The target is ribonuclease P protein component 4 from Nitrososphaerota.

Target sequence: MKPGAKIVAMERMQILIESAVRNAKSNPILAERHAALARRISSRHKIRMPYHLRMVFCKKCKLFIAPGVNSRFRLGGTPKSVKITCNLCGHTYRKML

Starting binder sequence: GEPELELATIEAIGELSFYSYIFANALREDRSEDTKRRIRAIAEPMLRNGEEIYRKMPSKRLLRAYRMMRRLLAQ

Computed backbone of the complex, before any changes:
């Protein structure tokens, strides 16, 4: 993959995830479509989605979870972690930062 | 090279913007000074990385993301 194409793909993934989070309350259908498209860009171009973007997908059920909408994000018990509860499947887990 | 800096810039923008949103949500749940200190400690390396990249390749988008995190940490 050419360097410019990777840069464009990464930028598109970021824009889509930002849009998904921004629209998650007011237009959840659009939000899910944008999150799904970001995933498709990642898989089609074989580019690993950055860690901070992957956090909007539940570790267990894999569905899109927007912080404060269909999930809860808060600091974990350890100094550099976040605790995530998916309100769709009920799973609670930690992500190290 | 310059392509590596462009990619690093995009990643830094995303990181700063997204964690600003995450930490804002965490603060809504717990406004204690301990939580603020912990968030600052996590964010400082991200801010330093953004500063480093900006010095090498200035970007309005990176500056905006950086300032967003700074505003969050100031509350």
């Amino acid at each position: 993959m050419k360097p410019g194409a990777k840069i464009v793909a990464m930028e598109r993934m970021q824009i889509l995830i930002e849009s998904a989070v921004r629209n998650a309350k007011s237009n959840p259908i659009l939000a899910e479509r944008h999150a799904a498209l970001a995933r498709r860009i990642s898989s089609r171009h074989k580019i690993r989605m950055p860690y901070h973007l992957r956090m909007v997908f539940c570790k267990k059920c894999k569905l899109f979870i927007a912080p404060g909408v269909n999930s809860r994000f808060r600091l974990g018990g350890t100094p550099k972690s976040v605790k995530i509860t998916c309100n769709l499947c009920g799973h609670t887990y930690r992500k190290m930062l | 090279g310059e392509p590596e800096l462009e990619l690093a810039t995009i990643e830094a923008i995303g990181e700063l913007s997204f964690y600003s949103y995450i930490f804002a949500n965490a603060l809504r749940e717990d406004r204690s000074e301990d939580t603020k200190r912990r968030i600052r400690a996590i964010a400082e390396p991200m801010l330093r990385n953004g500063e480093e990249i900006y010095r090498k390749m200035p970007s309005k988008r990176l500056l905006r993301a950086y300032r967003m995190m700074r505003r969050l940490l100031a509350q």

Every structure here is predicted, and every binding outcome is inferred from those predictions rather than measured.

In round 1, the binder receives A26I, and the predicted strength of binding grows. Alanine at this helix 1 position only grazes target F73, R74 and L75, whereas isoleucine rests against all three. The larger hydrophobic side chain probably fills space that alanine leaves open. Nearby, binder E29 settles against its salt-bridge partner, target R72. This variant becomes the parent, the design on which further substitutions are made.

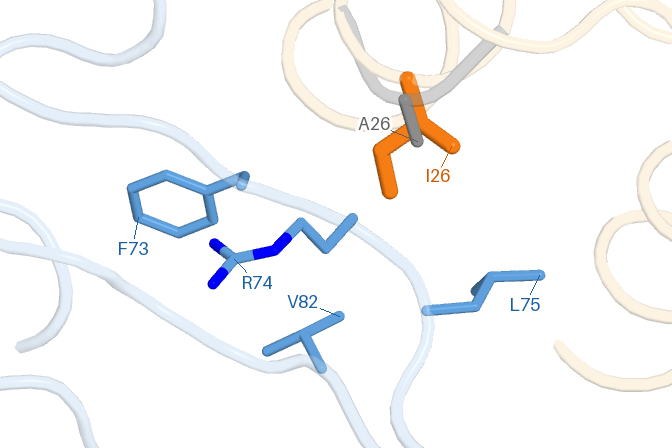
A26I beside target F73, R74, L75 and V82, with the old side chain in gray, the new one in orange and target residues in blue. These views use one predicted model apiece and draw its polar contacts as dashes; the discussion ignores those that don't recur across predictions.

Round 2 tests E15Q, and the prediction places it level with the parent. Glutamate and glutamine both make a backbone hydrogen bond with target H52, so the negative charge appears dispensable. A new hydrogen bond between binder S17 and target E18 brings no net benefit, and the parent is retained.

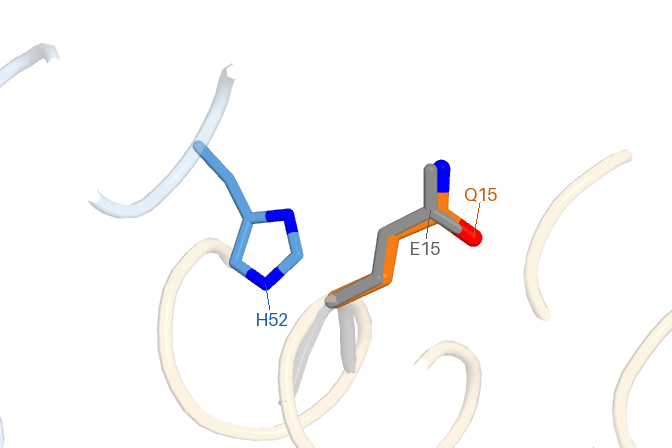
E15Q beside target H52.

Round 3 combines E6W, E29N and I42V, and binding is expected to decrease relative to the parent. Binder position 6 still contacts target I7, and position 42 still contacts target K80 and L97. The short, neutral N29, however, loses both the salt bridge and the packing with target R72. That is the most visible change, but the round cannot separate its effect from those of the other substitutions. None is kept.

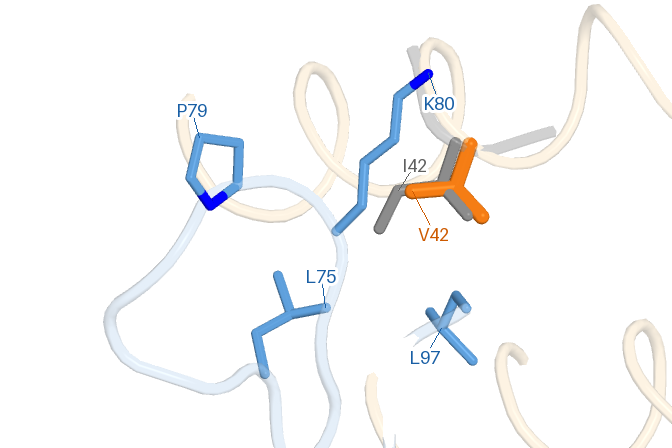
I42V among target L75, P79, K80 and L97.

With E29Q, R38Q and I39M in round 4, the modelled hold of the binder on the target is essentially unchanged. Binder Q29 gives up the salt bridge and only brushes target R72. In helix 2, Q38 and M39 both stay against target L75, and Q38 hydrogen-bonds to the backbone of target G77 in place of G76 and T78. Binder A41 gains a backbone hydrogen bond with target K80, and target L75 gains contact with binder I42 while losing binder T35. Either the gains offset the losses or the salt bridge matters little. The parent stays.

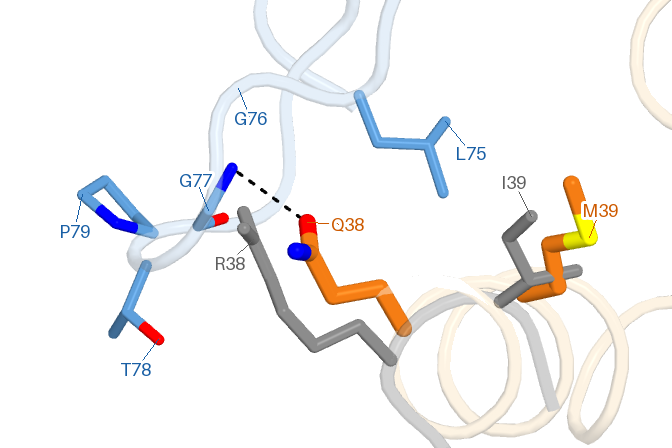
R38Q and I39M alongside target L75, G76, G77, T78 and P79.

For the E15K, Y21R and R37E variant of round 5, the predicted strength of binding persists. Binder K15 lies against target H52 without the earlier backbone hydrogen bond. Binder R21 keeps the tyrosine's contact with target V21 but loses its packing and hydrogen bond with target P67. Position 37 has no lasting contact with the target in either form. These changes in charge are tolerated together, but they are not carried forward.

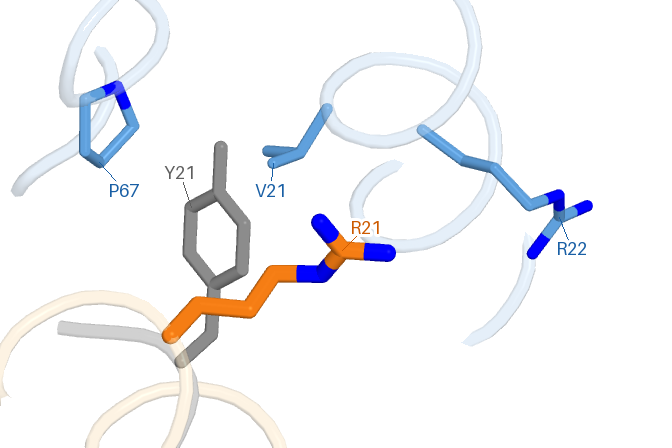
Y21R near target V21, R22 and P67.

Round 6 introduces E6Q, N25S and T35I, and modelling places the variant above the parent. Binder Q6 retains the contact with target I7. The smaller S25 stays against target P67 and adds a hydrogen bond to the backbone of target G68, while I35 offers target L75 a fully hydrophobic neighbour in place of threonine.

Elsewhere, binder F18 extends its contacts to target V21 and P67, and binder E15 settles against target H52. Binder P3 and L7 lose contact with target P3 and K6, respectively, and binder G14 loses its backbone hydrogen bond to target Q14. A better fit at either position 25 or 35 could explain the gain, but no substitution is isolated. All three enter the new parent.

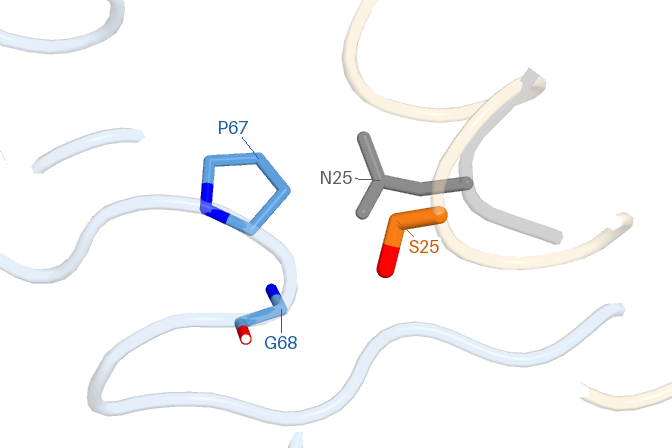
N25S beside target P67 and G68.

Once G14Y is introduced in round 7, binding is expected to decrease. Glycine lies just within reach of target Q14 and H52. Tyrosine presses against target Q14, I17, H52 and L53 and hydrogen-bonds to the H52 backbone, while binder E15 loses its own interactions with H52. The ring may crowd a place where the two proteins approach closely, so that the added contacts do not improve the fit. Glycine is retained.

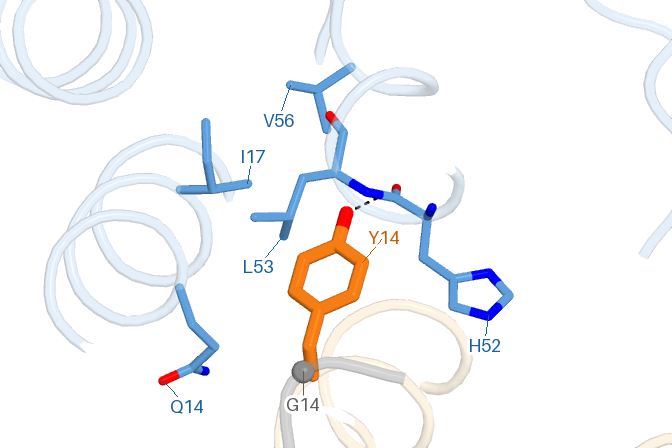
G14Y among target Q14, I17, H52, L53 and V56.

With I42V alone in round 8, the predicted hold on the target is about the same. Valine reaches target K80 and L97 as isoleucine does, so the extra carbon seems unnecessary. Although the parent has since changed, this suggests that the decline in round 3 owes more to E6W, E29N or the combination. The parent keeps I42.

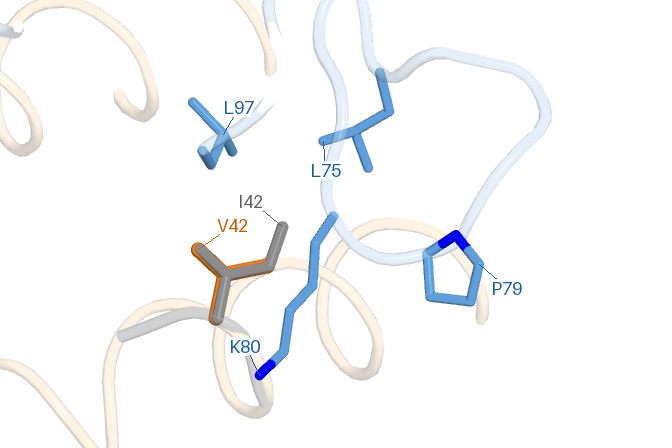
I42V with target L75, P79, K80 and L97.

For the E11S variant in round 9, the computed strength of binding holds steady. The binder's glutamate lies against target M10, whereas serine loses that contact and only skims target H52. Binder L7 picks up contacts with target K6 and I7, which may compensate. The substitution is not adopted.

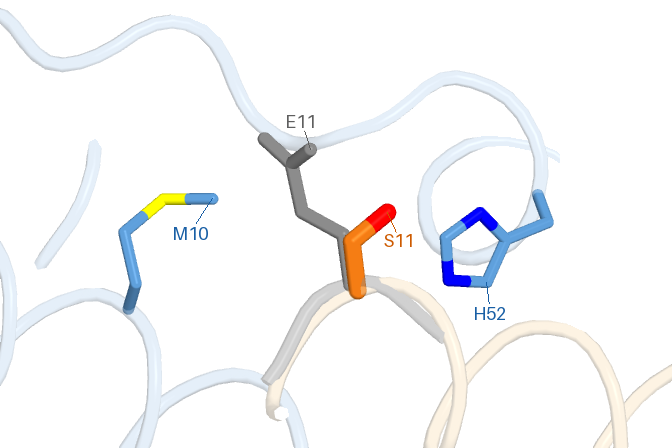
Binder substitution E11S near target M10 and H52.

Round 10 tests S17V, which the prediction ranks alongside the parent. Serine makes only glancing contact with target Q14 and E18, while valine sits against E18, a charged partner that probably offers little reward for a hydrophobic group. Among other shifts, binder F18 trades target V21 for I17 and E18, and binder E15 loses its interactions with target H52. The parent is unchanged.

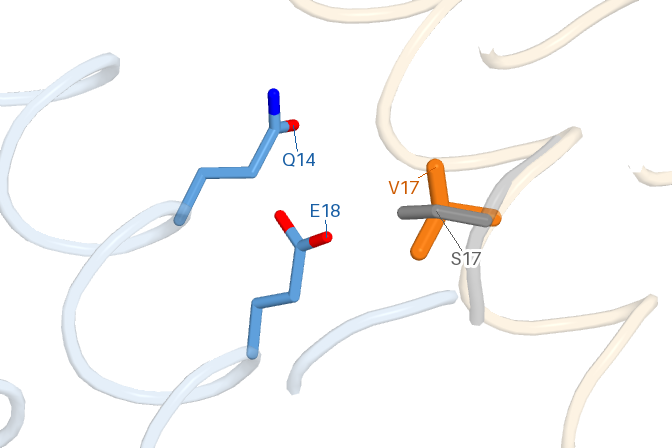
S17V beside target Q14 and E18.

Round 11 combines G14N, I22F and S25V, and binding is expected to weaken relative to the parent. Binder N14 gains a hydrogen bond to target Q14, while V25 touches target P67 and G68 but lacks the serine's hydrogen bond. Binder F22 keeps the isoleucine's contacts with target P67 and F73 and spreads onto H52, M55 and V56. Meanwhile, binder F18 loses target V21, M55 and V56. The two rings, one helical turn apart, may compete for the same surface, although the other substitutions could also contribute. The variant is set aside.

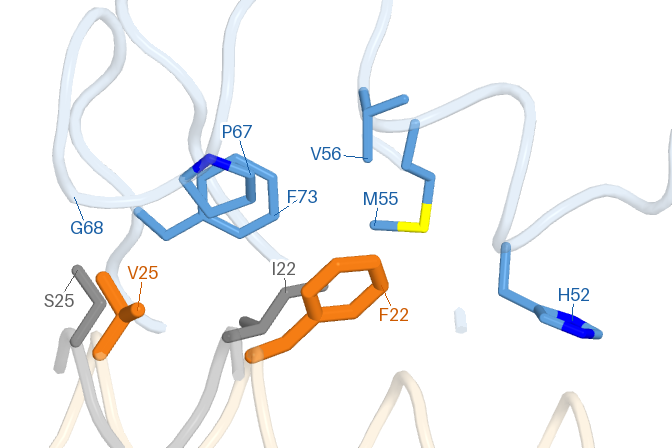
I22F and S25V with target H52, M55, V56, P67, G68 and F73.

With E15N, I22W and S25L in round 12, the modelled hold on the target loosens sharply. Binder N15 hydrogen-bonds to target H52, and L25 stays against target P67 without the bond to G68. Binder W22 extends onto target H52 and M55, and binder F18 again loses target V21, M55 and V56. The recurrence suggests that a large aromatic residue at position 22 disturbs its neighbour, but both rounds also enlarge position 25, so the cause remains unresolved. The parent is retained.

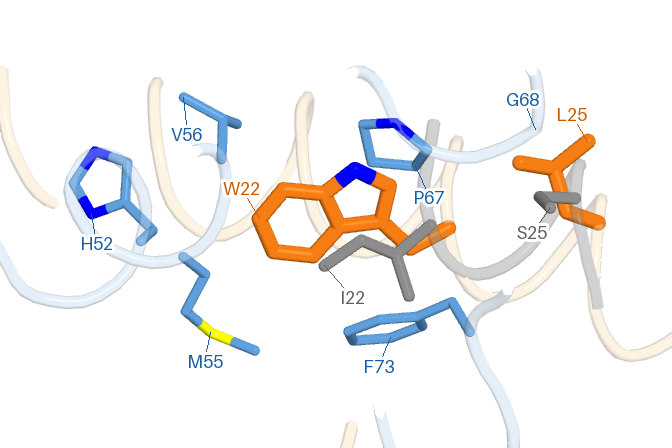
I22W and S25L with target H52, M55, V56, P67, G68 and F73.

For the Q6S, G14E and R38V variant of round 13, the predicted strength of binding shrinks greatly. In the parent, Q6 contacts target I7, G14 lies near target Q14 and H52, and R38 engages target L75 and the G76 backbone. The variant cannot be placed reliably on the target, so there are no new contacts to explain the result. A charged side chain in the narrow space at position 14 is one plausible cause. None of the substitutions is kept.

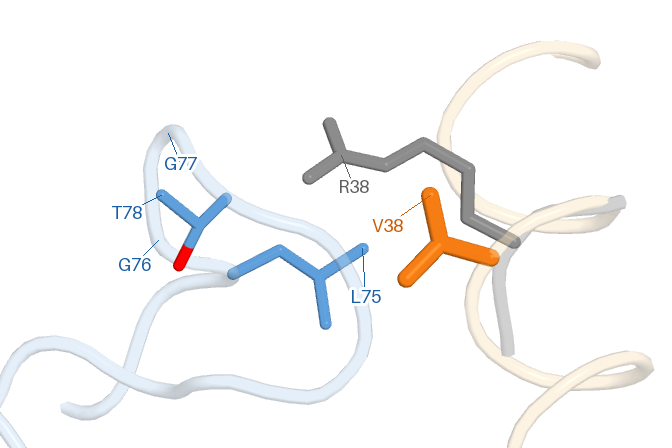
R38V near target L75, G76, G77 and T78, with the variant superimposed on the parent's pose.

Round 14 tests F18I, and modelling places it above the parent. Phenylalanine spans target V21, H52, M55, V56 and P67, whereas isoleucine contacts target I17 and L53. Binder I22 now reaches target M55, although binder S25 loses its hydrogen bond to target G68. The smaller, branched side chain may fit better against the two aliphatic target residues while leaving room for I22. F18I is carried into the new parent.

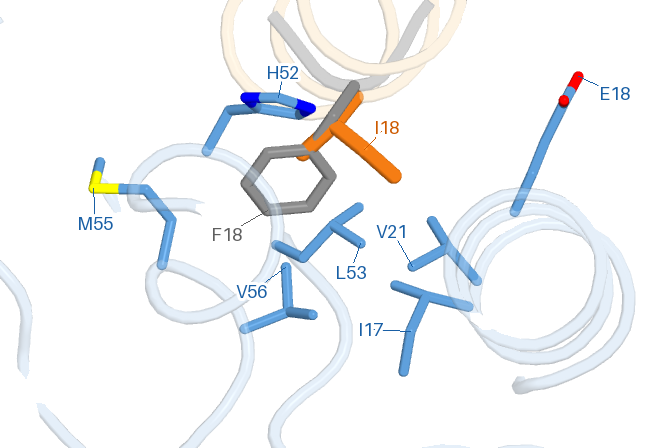
F18I among target I17, E18, V21, H52, L53, M55 and V56.

Once R38P is introduced in round 15, binding is expected to stay level with the parent. Proline preserves the contact with target L75 but cannot donate the arginine's hydrogen bond to the target G76 backbone. Binder I26 also loses contact with target L75. The hydrogen bond therefore seems dispensable, and proline is tolerated here despite its tendency to disrupt helices. The parent keeps R38.

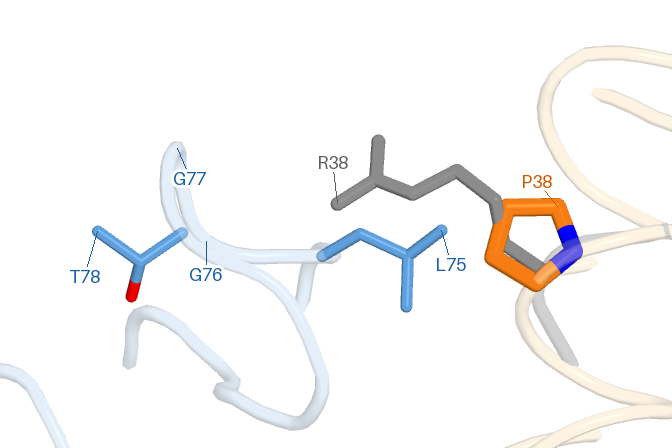
R38P beside target L75, G76, G77 and T78.

With I26W in round 16, the predicted hold on the target loosens. Tryptophan retains the contacts with target F73, R74 and L75, reaches V82 and hydrogen-bonds to the F73 backbone. However, binder I22 loses target M55, and binder I39 loses target L75. Since isoleucine outperforms both alanine and tryptophan, this site appears to suit a side chain that fills the gap without displacing its neighbours. I26 is retained.

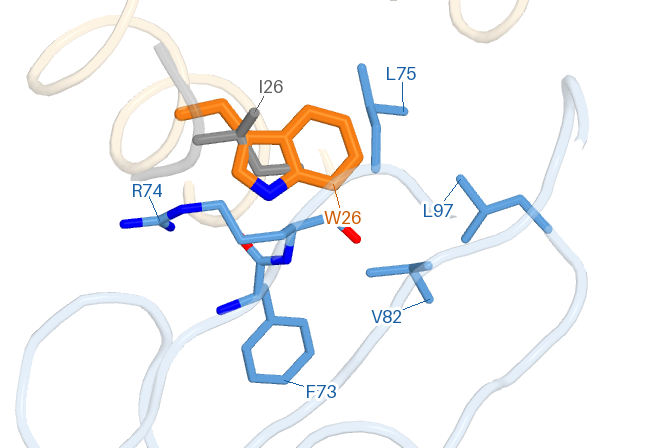
I26W among target F73, R74, L75, V82 and L97.

The best design overall is the round 14 variant, which carries E6Q, F18I, N25S, A26I and T35I and is predicted to bind far better than the starting design.

Final binder sequence: GEPELQLATIEAIGELSIYSYIFASILREDRSEDIKRRIRAIAEPMLRNGEEIYRKMPSKRLLRAYRMMRRLLAQ

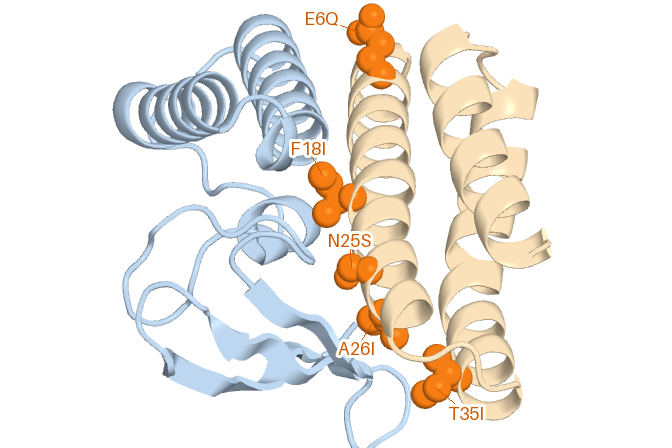
The final complex, with the target in pale blue, the binder in pale orange and the side chains that differ from the start as orange spheres.

Against this target, the predictions favor a binder with medium-sized, branched hydrophobic residues along helix 1. Binder I18 meets target I17 and L53, I22 meets target M55, P67 and F73, and I26 covers the target strand from F73 to L75. Binder L7, I10 and Y19, which are never varied, extend this surface toward target M10 and H52. On helix 2, hydrophobic residues at positions 35 and 39 flank target L75, and either isoleucine or valine at 42 serves against target K80 and L97.

The best-ranked designs keep glycine at binder position 14 and serine at 25, although serine is never tested alone. Positions 11, 15, 17, 21 and 38 tolerate some change. Salt bridges join binder E29 to target R72 and binder R61 to target E11, but neither is shown to be essential. The predictions argue against large aromatic residues at positions 14, 18 and 26, and probably 22, where extra bulk tends to add contacts at the expense of neighbouring ones.